Tuning a minibinder against a MarR family regulator

The target is a DNA-binding transcriptional regulator of the MarR family from Eubacteriales, possibly a single domain of it. The site is mostly helical, with short loops, and mixes lysines, glutamates and polar side chains with a few hydrophobic ones.

The target sequence: MEDFTTFVCYQLKATMKKVEKYITQEMSQFGLNMAQSFILFTLLEKDGSTLTEIGNRAQIENSSLTTMVDKLEKEGLVERRLYPEDRRVVKLYITPKGRELGEKILAEGSKFNKYLRNNMPGDVEVFFQNLNAISESIDRLNEDKK

The starting binder, 72 residues long: MTKEEREEAKEREIQILKDRQYELYEEEEKLFEMLDSGNLGGYTEEEVKAMIEALWDEVWKIARRIEKLNKQ

The predicted pose of the binder on its target:
Amino acid sequence: MEDFTTFVCYQLKATMKKVEKYITQEMSQFGLNMAQSFILFTLLEKDGSTLTEIGNRAQIENSSLTTMVDKLEKEGLVERRLYPEDRRVVKLYITPKGRELGEKILAEGSKFNKYLRNNMPGDVEVFFQNLNAISESIDRLNEDKK
Amino acid sequence: MTKEEREEAKEREIQILKDRQYELYEEEEKLFEMLDSGNLGGYTEEEVKAMIEALWDEVWKIARRIEKLNKQ
Repeated sequence: MEDFTTFVCYQLKATMKKVEKYITQEMSQFGLNMAQSFILFTLLEKDGSTLTEIGNRAQIENSSLTTMVDKLEKEGLVERRLYPEDRRVVKLYITPKGRELGEKILAEGSKFNKYLRNNMPGDVEVFFQNLNAISESIDRLNEDKK
Repeated sequence: MTKEEREEAKEREIQILKDRQYELYEEEEKLFEMLDSGNLGGYTEEEVKAMIEALWDEVWKIARRIEKLNKQ
């Protein structure tokens, strides 16, 4: 029997699950999942981002994004405002409470990221190149199906 | 109870809470997949969103408990 654990998709899934579990449990006192954290990070980078910009940057589907933003707003971490020149455009702003929480989470995430990068053998840029190559290969396969 | 025994009991409680919170996040992921796909399993969209909100309420209660324990 071929060892299926050597498959790229298996390794990616298994590794991602380990990383997600570890950092989620290290962030347990903050009460936000990774996607919600990425929403806050996007706003720390550019306050007043549109929901489309946030969804693209944080890689969150529109239906999920709307639901997550509803909760973040209910908890006082962000607030929606209509874009003055086109009322169909919703901009999201981080609140002082959201900024404080987001900065704490970002600091812990950066520390963890530095640990991961420092413990990779070889050139970390080759690792990112390989991840990107996989992503682009899937895009090509999906395009060929059209 | 010794100080070391109290600290160990606290750490065990925190780990139980972290494990429960992670289970809630796994369930949340499944509910968001239902919303994103439109395959709602016989529920309405509003029902799925209510399930997510209930999970978040429990996640937040656990987070507050962990925060309090860390201060002890």

All structures and outcomes here are computed, not measured. Each variant is built on the best design so far, the template, and compared with it. Substitutions are always in the binder, and the residues they touch belong to the target.

What happens with lysine in place of Glu7, tyrosine in place of Phe32 and glutamine in place of Glu67? Glu7 has no steady contact, Phe32 rests on the target's Ser64, Thr67 and Met68, and Glu67 grazes Gln29. The modelled interaction gets stronger, and this becomes the template. Tyr32 keeps the packing and adds a backbone hydrogen bond to Ser64, while Gln67 bonds to the backbone of Gln29. Either may help, but neither is isolated.

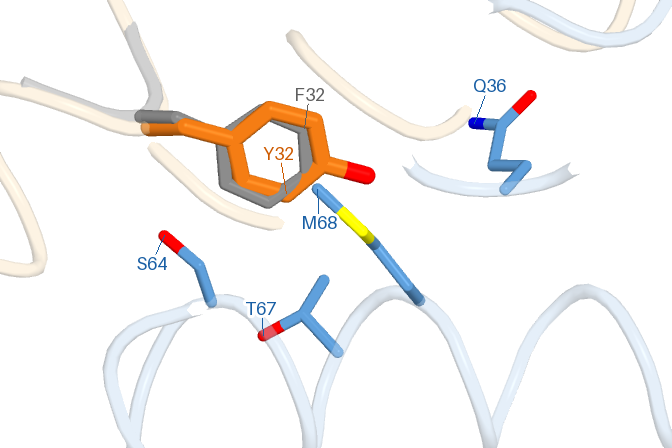
Tyrosine in place of Phe32 near Ser64, Thr67 and Met68, with the old side chain gray, the new one orange and target residues blue. Dashes in these pictures mark polar contacts in a single prediction; a bond that most other predictions lack is treated as absent in the text.

How does glutamate fare in place of Trp56, which lies against the target's Leu32, Gln36, Lys71 and Leu72? It comes out ahead in the prediction and is carried forward. Glu56 hydrogen-bonds to Gln36 and packs on Lys71, while the binder's Trp60 gains contact with Gly31 and Leu32. An acid probably suits this polar, positively charged spot better than a bulky ring.

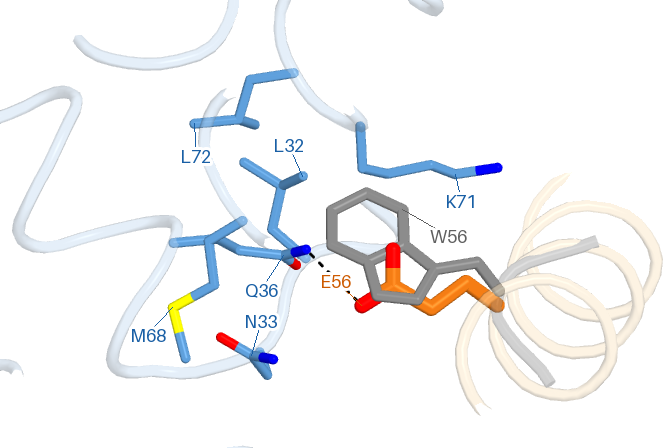
Glutamate in place of Trp56, near Leu32, Gln36 and Lys71.

What about glutamate in place of Gln21, phenylalanine in place of Tyr22 and leucine in place of Glu53? Gln21 bonds to the target's Ser28 backbone, Tyr22 sits on Lys21 and Thr24, and Glu53 forms a salt bridge with Lys74. The variant is predicted to bind far more weakly. It has no reliable modelled position, so losing the salt bridge is only a possible cause.

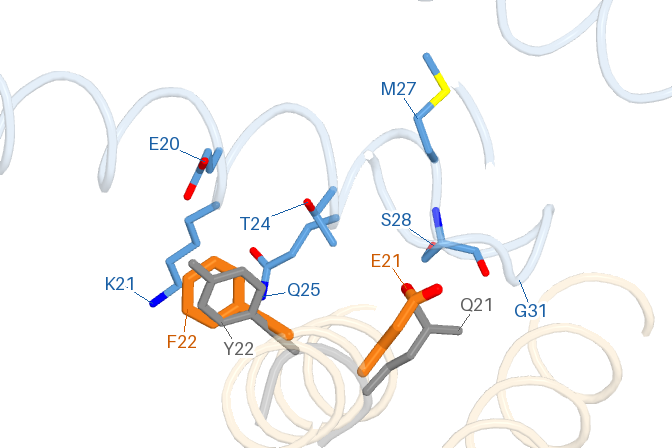
Phenylalanine in place of Tyr22 and glutamate in place of Gln21, overlaid on the template's pose near Lys21, Thr24 and Ser28.

What does asparagine do in place of Tyr25? The tyrosine touches the target's Thr24, Leu32 and Asn33 and hydrogen-bonds to the Leu32 backbone. The substitution is computed to be unfavorable. Asn25 touches only Thr24, apparently too short to reach the loop.

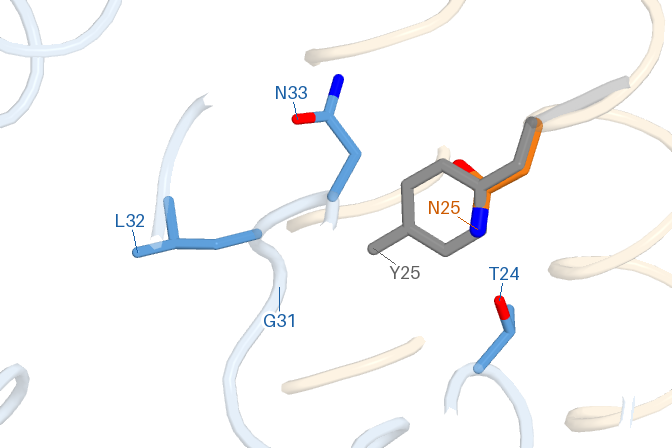
Asparagine in place of Tyr25, near Thr24, Leu32 and Asn33.

How do histidine in place of Lys18, tyrosine in place of Gln21 and lysine in place of Glu53 work together? Lys18 contacts the target's Gln25 and Ser28, Gln21 contacts Ser28, and Glu53 pairs with Lys74. The variant falls far behind in the prediction. His18 and Tyr21 both find hydrogen bonds, but the binder's Tyr25 and Trp60 lose Leu32. Lys53 also puts a positive charge beside Lys74, and that repulsion plausibly contributes.

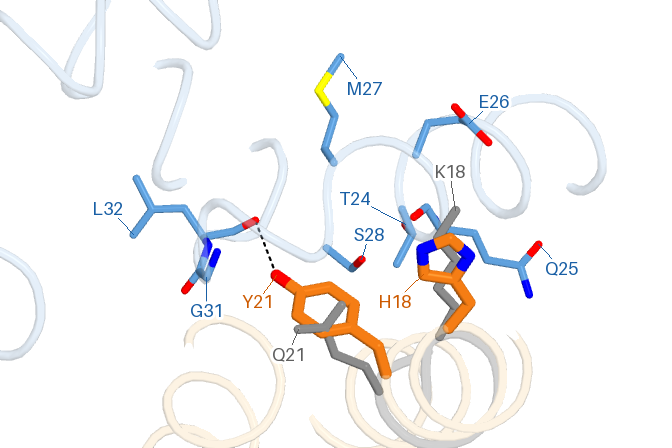
Tyrosine in place of Gln21 and histidine in place of Lys18, near Gln25, Ser28 and Leu32.

Does glutamine in place of Asn70, which only brushes the target's Gln29, make a difference? It is predicted to be harmless but no help, and the template stays. The longer amide remains just as peripheral.

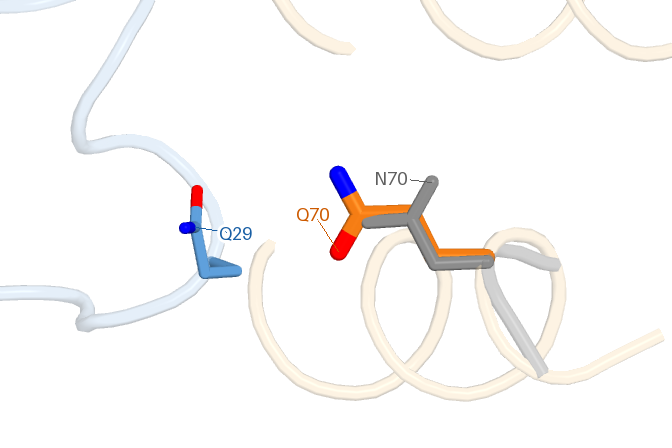
Glutamine in place of Asn70, near Gln29.

What comes of phenylalanine in place of Glu53 and glutamine in place of Ala63? Glu53 pairs with the target's Lys74, and Ala63 sits against Gln29. The modelled interaction gets much weaker, with no dependable placement of the binder. Phenylalanine cannot form the salt bridge and glutamine may crowd a tight spot, but both explanations are guesses.

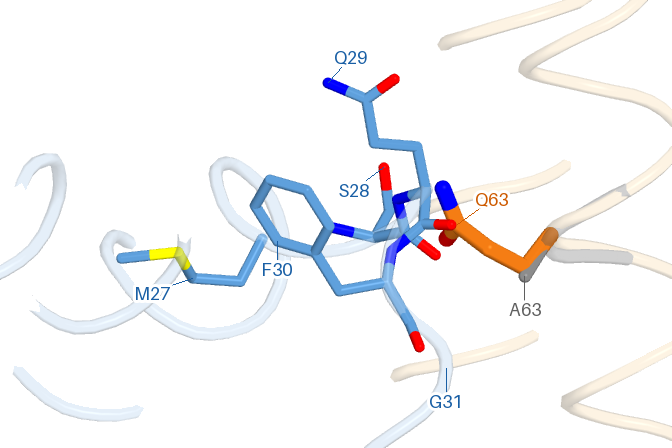
Glutamine in place of Ala63, overlaid on the template's pose near Gln29 and Phe30.

What if asparagine goes in place of both Lys18 and Asp36, and leucine in place of Glu28? Lys18 touches the target's Gln25 and Ser28, Glu28 bonds to Asn33, and Asp36 rests on Glu61 while bonding to Ser63 and Ser64. The set is predicted to be harmful. Asn18 bonds to Ser28, but Leu28 has no steady contact, Asn36 misses the Ser64 backbone, and the binder's Asp19 loses Gln25. The thinner hydrogen-bond network is a likely cause.

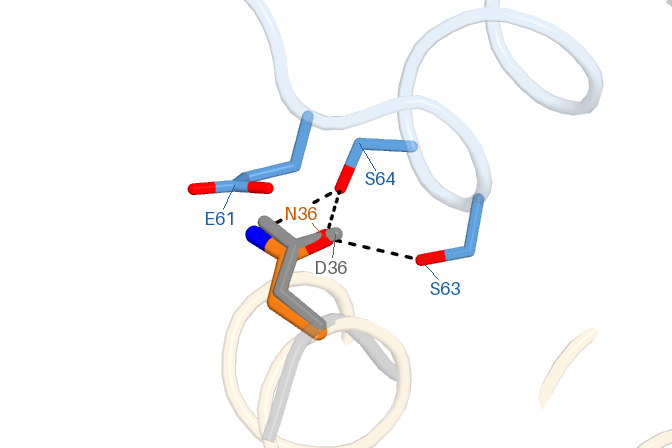
Asparagine in place of Asp36, near Glu61, Ser63 and Ser64.

And asparagine in place of Lys18 with threonine in place of Val59? Lys18 lies along the target's Gln25 and Ser28, and Val59 covers Gly31. This pair is predicted to bind more weakly. Thr59 hardly reaches Gly31, and although Asn18 bonds to Ser28, the binder's Asp19 again loses Gln25. Either loss could matter.

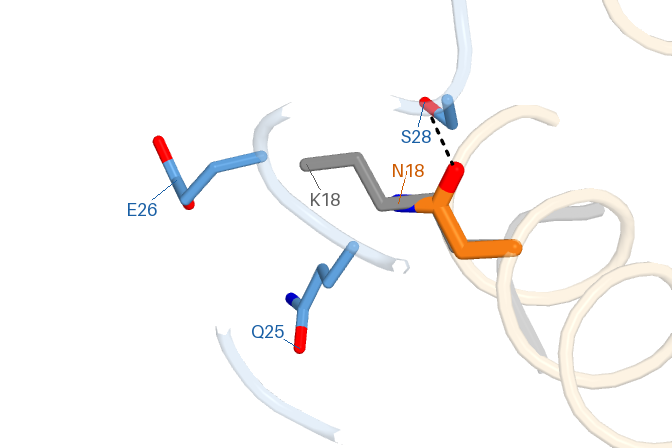
Asparagine in place of Lys18, near Gln25, Glu26 and Ser28.

What follows from serine in place of Gln21 and alanine in place of the binder's Lys71? Gln21 packs on the target's Ser28 and bonds to its backbone, while Lys71 has no lasting contact. The pair is computed to be favorable and becomes the template. Ser21 only skims the target, Ala71 stays clear, and the binder's Tyr25 lets go of Leu32. However, the binder's Lys18 gains a salt bridge with Glu26, which may outweigh those losses.

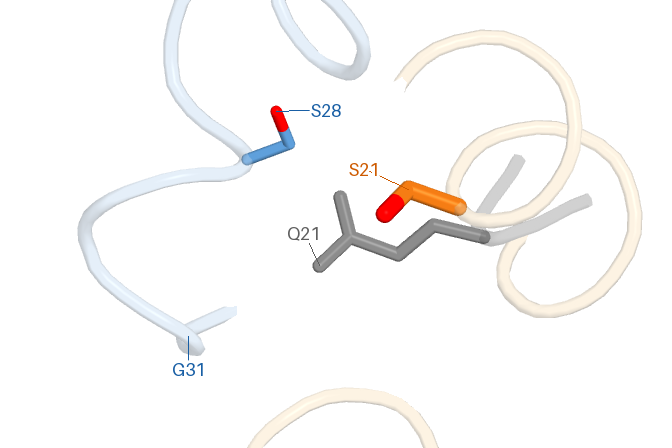
Serine in place of Gln21, near Ser28 and Gly31.

How about restoring phenylalanine in place of Tyr32 and tryptophan in place of Glu56? Tyr32 covers the target's Ser64, Thr67 and Met68, and Glu56 contacts Gln36 and Lys71. The variant comes out behind in the prediction. Phe32 packs on the same residues, while Trp56 touches more surface but gives up the Gln36 hydrogen bond. This fits the earlier preference for glutamate, though the ring at 32 may also contribute.

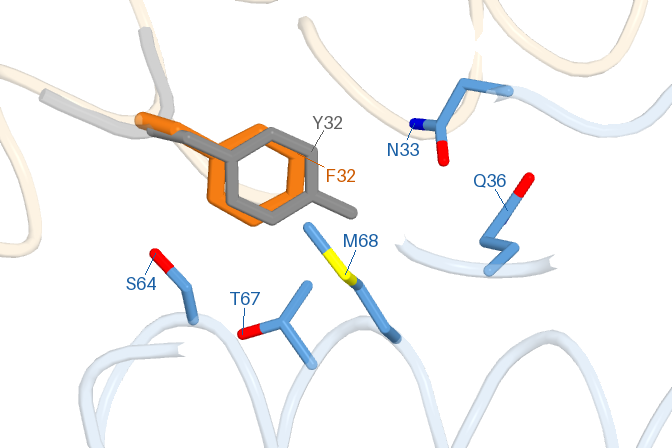
Phenylalanine in place of Tyr32, near Ser64, Thr67 and Met68.

What does asparagine in place of Tyr25 do on this template, where the tyrosine touches only the target's Thr24 and Asn33? The modelled interaction is about unchanged, and the template stays. Asn25 again keeps just Thr24. With the Leu32 contacts already gone, there is probably less to lose.

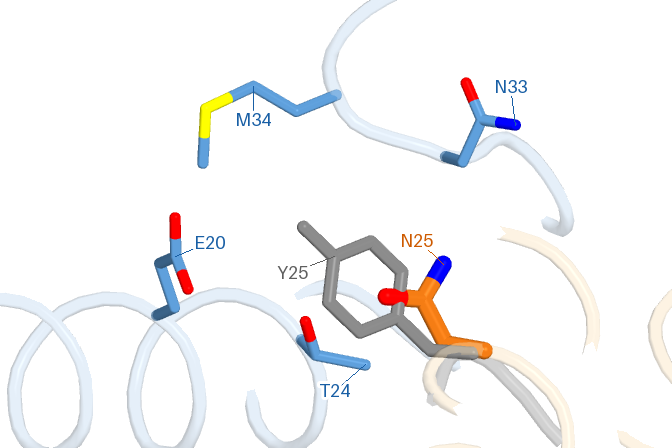
Asparagine in place of Tyr25, near Thr24 and Asn33.

What if asparagine in place of Tyr25 is joined by glutamine in place of Asn70? Tyr25 meets the target's Thr24 and Asn33, and Asn70 grazes Gln29. The prediction is roughly level, so neither is kept. Asn25 holds Thr24 and Gln70 remains marginal, just as each does alone.

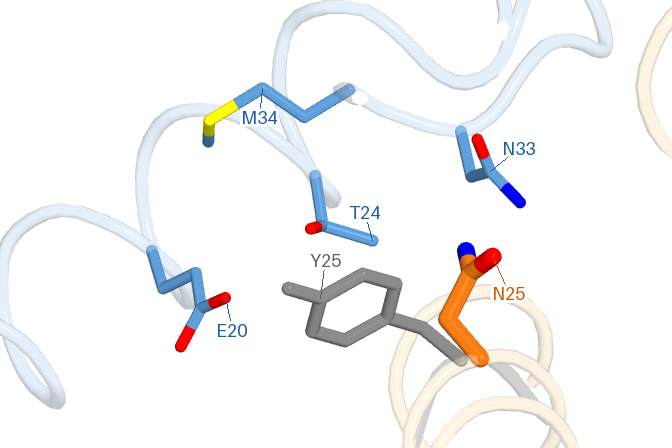
Asparagine in place of Tyr25, shown with Glu20, Thr24, Asn33 and Met34.

How does the binder take asparagine in place of both Lys18 and Glu56, with phenylalanine in place of Leu35? Lys18 touches the target's Gln25 and pairs with Glu26, Leu35 skims Ser63 and Thr67, and Glu56 contacts Gln36 and Lys71. The combination is computed to be strongly unfavorable. Asn18 trades its salt bridge for a bond to Ser28, Phe35 adds no contact, and Asn56 loses Gln36. The binder's Asp57 also loses its salt bridge with the target's Lys71, so weaker charge pairing is a reasonable suspect.

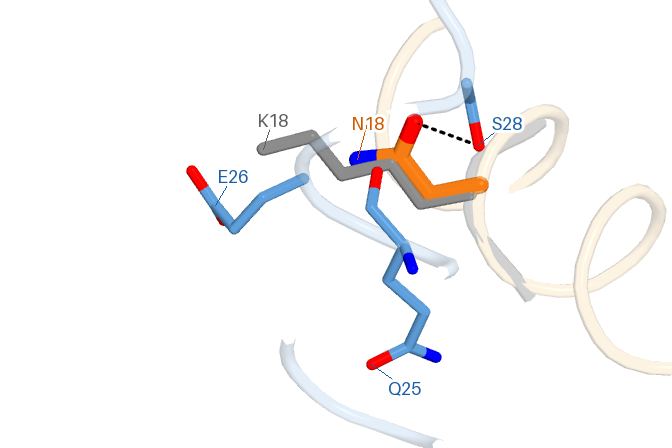
Asparagine in place of Lys18, beside Gln25, Glu26 and Ser28.

What about aspartate in place of both Glu28 and Glu53, with isoleucine in place of Asp36? The glutamates engage the target's Asn33 and Lys74 respectively, and Asp36 bonds to Ser63 and Ser64. The modelled interaction gets weaker. Both shorter acids keep their partners, but Ile36 only rests on Glu61, which points to the lost serine hydrogen bonds.

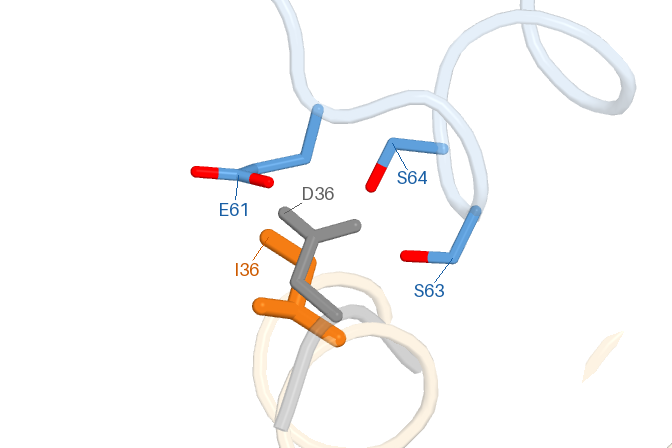
Isoleucine in place of Asp36, near Glu61, Ser63 and Ser64.

How do valine in place of Tyr25 and lysine in place of Glu28 fare? Tyr25 touches the target's Thr24 and Asn33, and Glu28 bonds to Asn33. The variant is predicted to bind much more weakly. Val25 keeps only Thr24, and Lys28 loses the hydrogen bond. Since asparagine at 25 is tolerated on this template, the charge reversal seems the likelier cause.

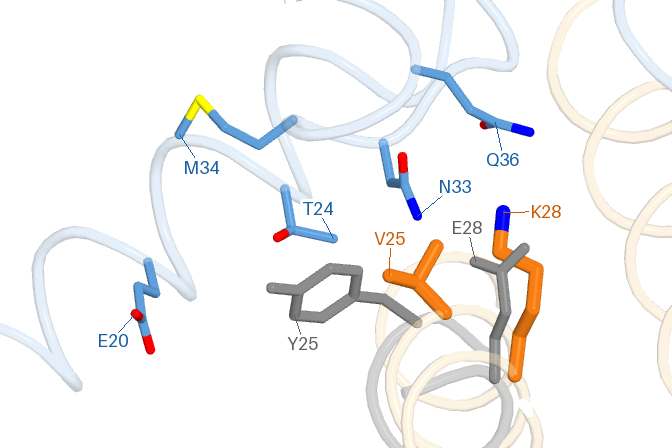
Valine in place of Tyr25 and lysine in place of Glu28, near Thr24, Asn33 and Gln36.

What results from methionine in place of Tyr32 and valine in place of Leu35? Tyr32 lies on the target's Ser64, Thr67 and Met68, and Leu35 brushes Ser63 and Thr67. The pair is predicted to be very harmful. Met32 touches the same residues, Val35 grazes only Ser63, and the binder's Glu28 loses Asn33. A rigid ring may brace this region better, but the contacts do not explain so large a drop.

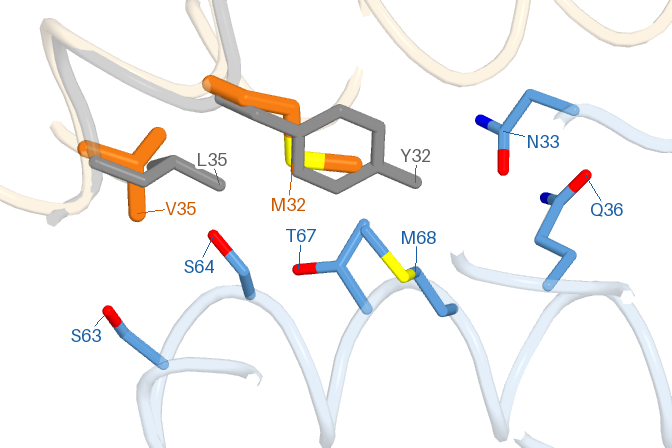
Methionine in place of Tyr32 and valine in place of Leu35, near Ser63, Ser64, Thr67 and Met68.

The best design carries Lys7, Ser21, Tyr32, Glu56, Gln67 and Ala71, and is predicted to bind far more tightly than the start, with a confidently modelled interface.

Its sequence: MTKEERKEAKEREIQILKDRSYELYEEEEKLYEMLDSGNLGGYTEEEVKAMIEALEDEVWKIARRIQKLNAQ

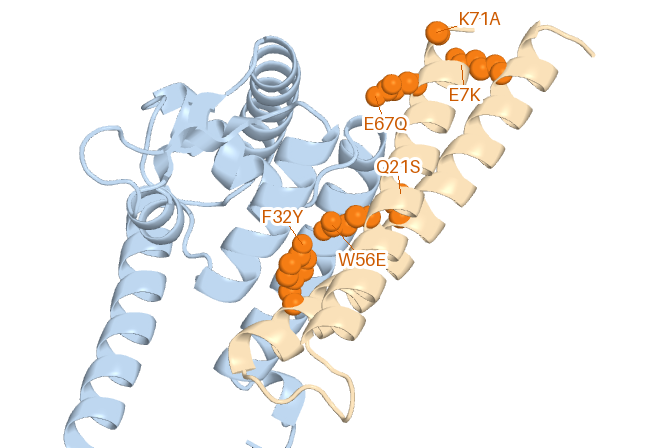
The final complex, with the target pale blue, the binder pale orange and side chains that differ from the start as orange spheres.

The predictions favor a binder with well-placed acids: Glu56 by the target's Gln36 and Lys71, Glu53 and Asp57 facing Lys71 and Lys74, Glu28 at Asn33, and Asp36 at Ser63 and Ser64. The binder's Lys18 supplies the opposite charge for the target's Glu26. Packing comes from an aromatic ring at binder position 32 over the target's Thr67 and Met68, and from Val59 and Trp60 around its Gly31 loop. Small residues at binder positions 21 and 63 appear to fit, while 70 and, in the final design, 25 allow some latitude.

The predictions disfavor tryptophan at binder position 56, hydrophobic or positive replacements for the interface acids, and loss of Lys18. Only the preference at 56 is isolated by a single substitution; the others are inferred from combined changes.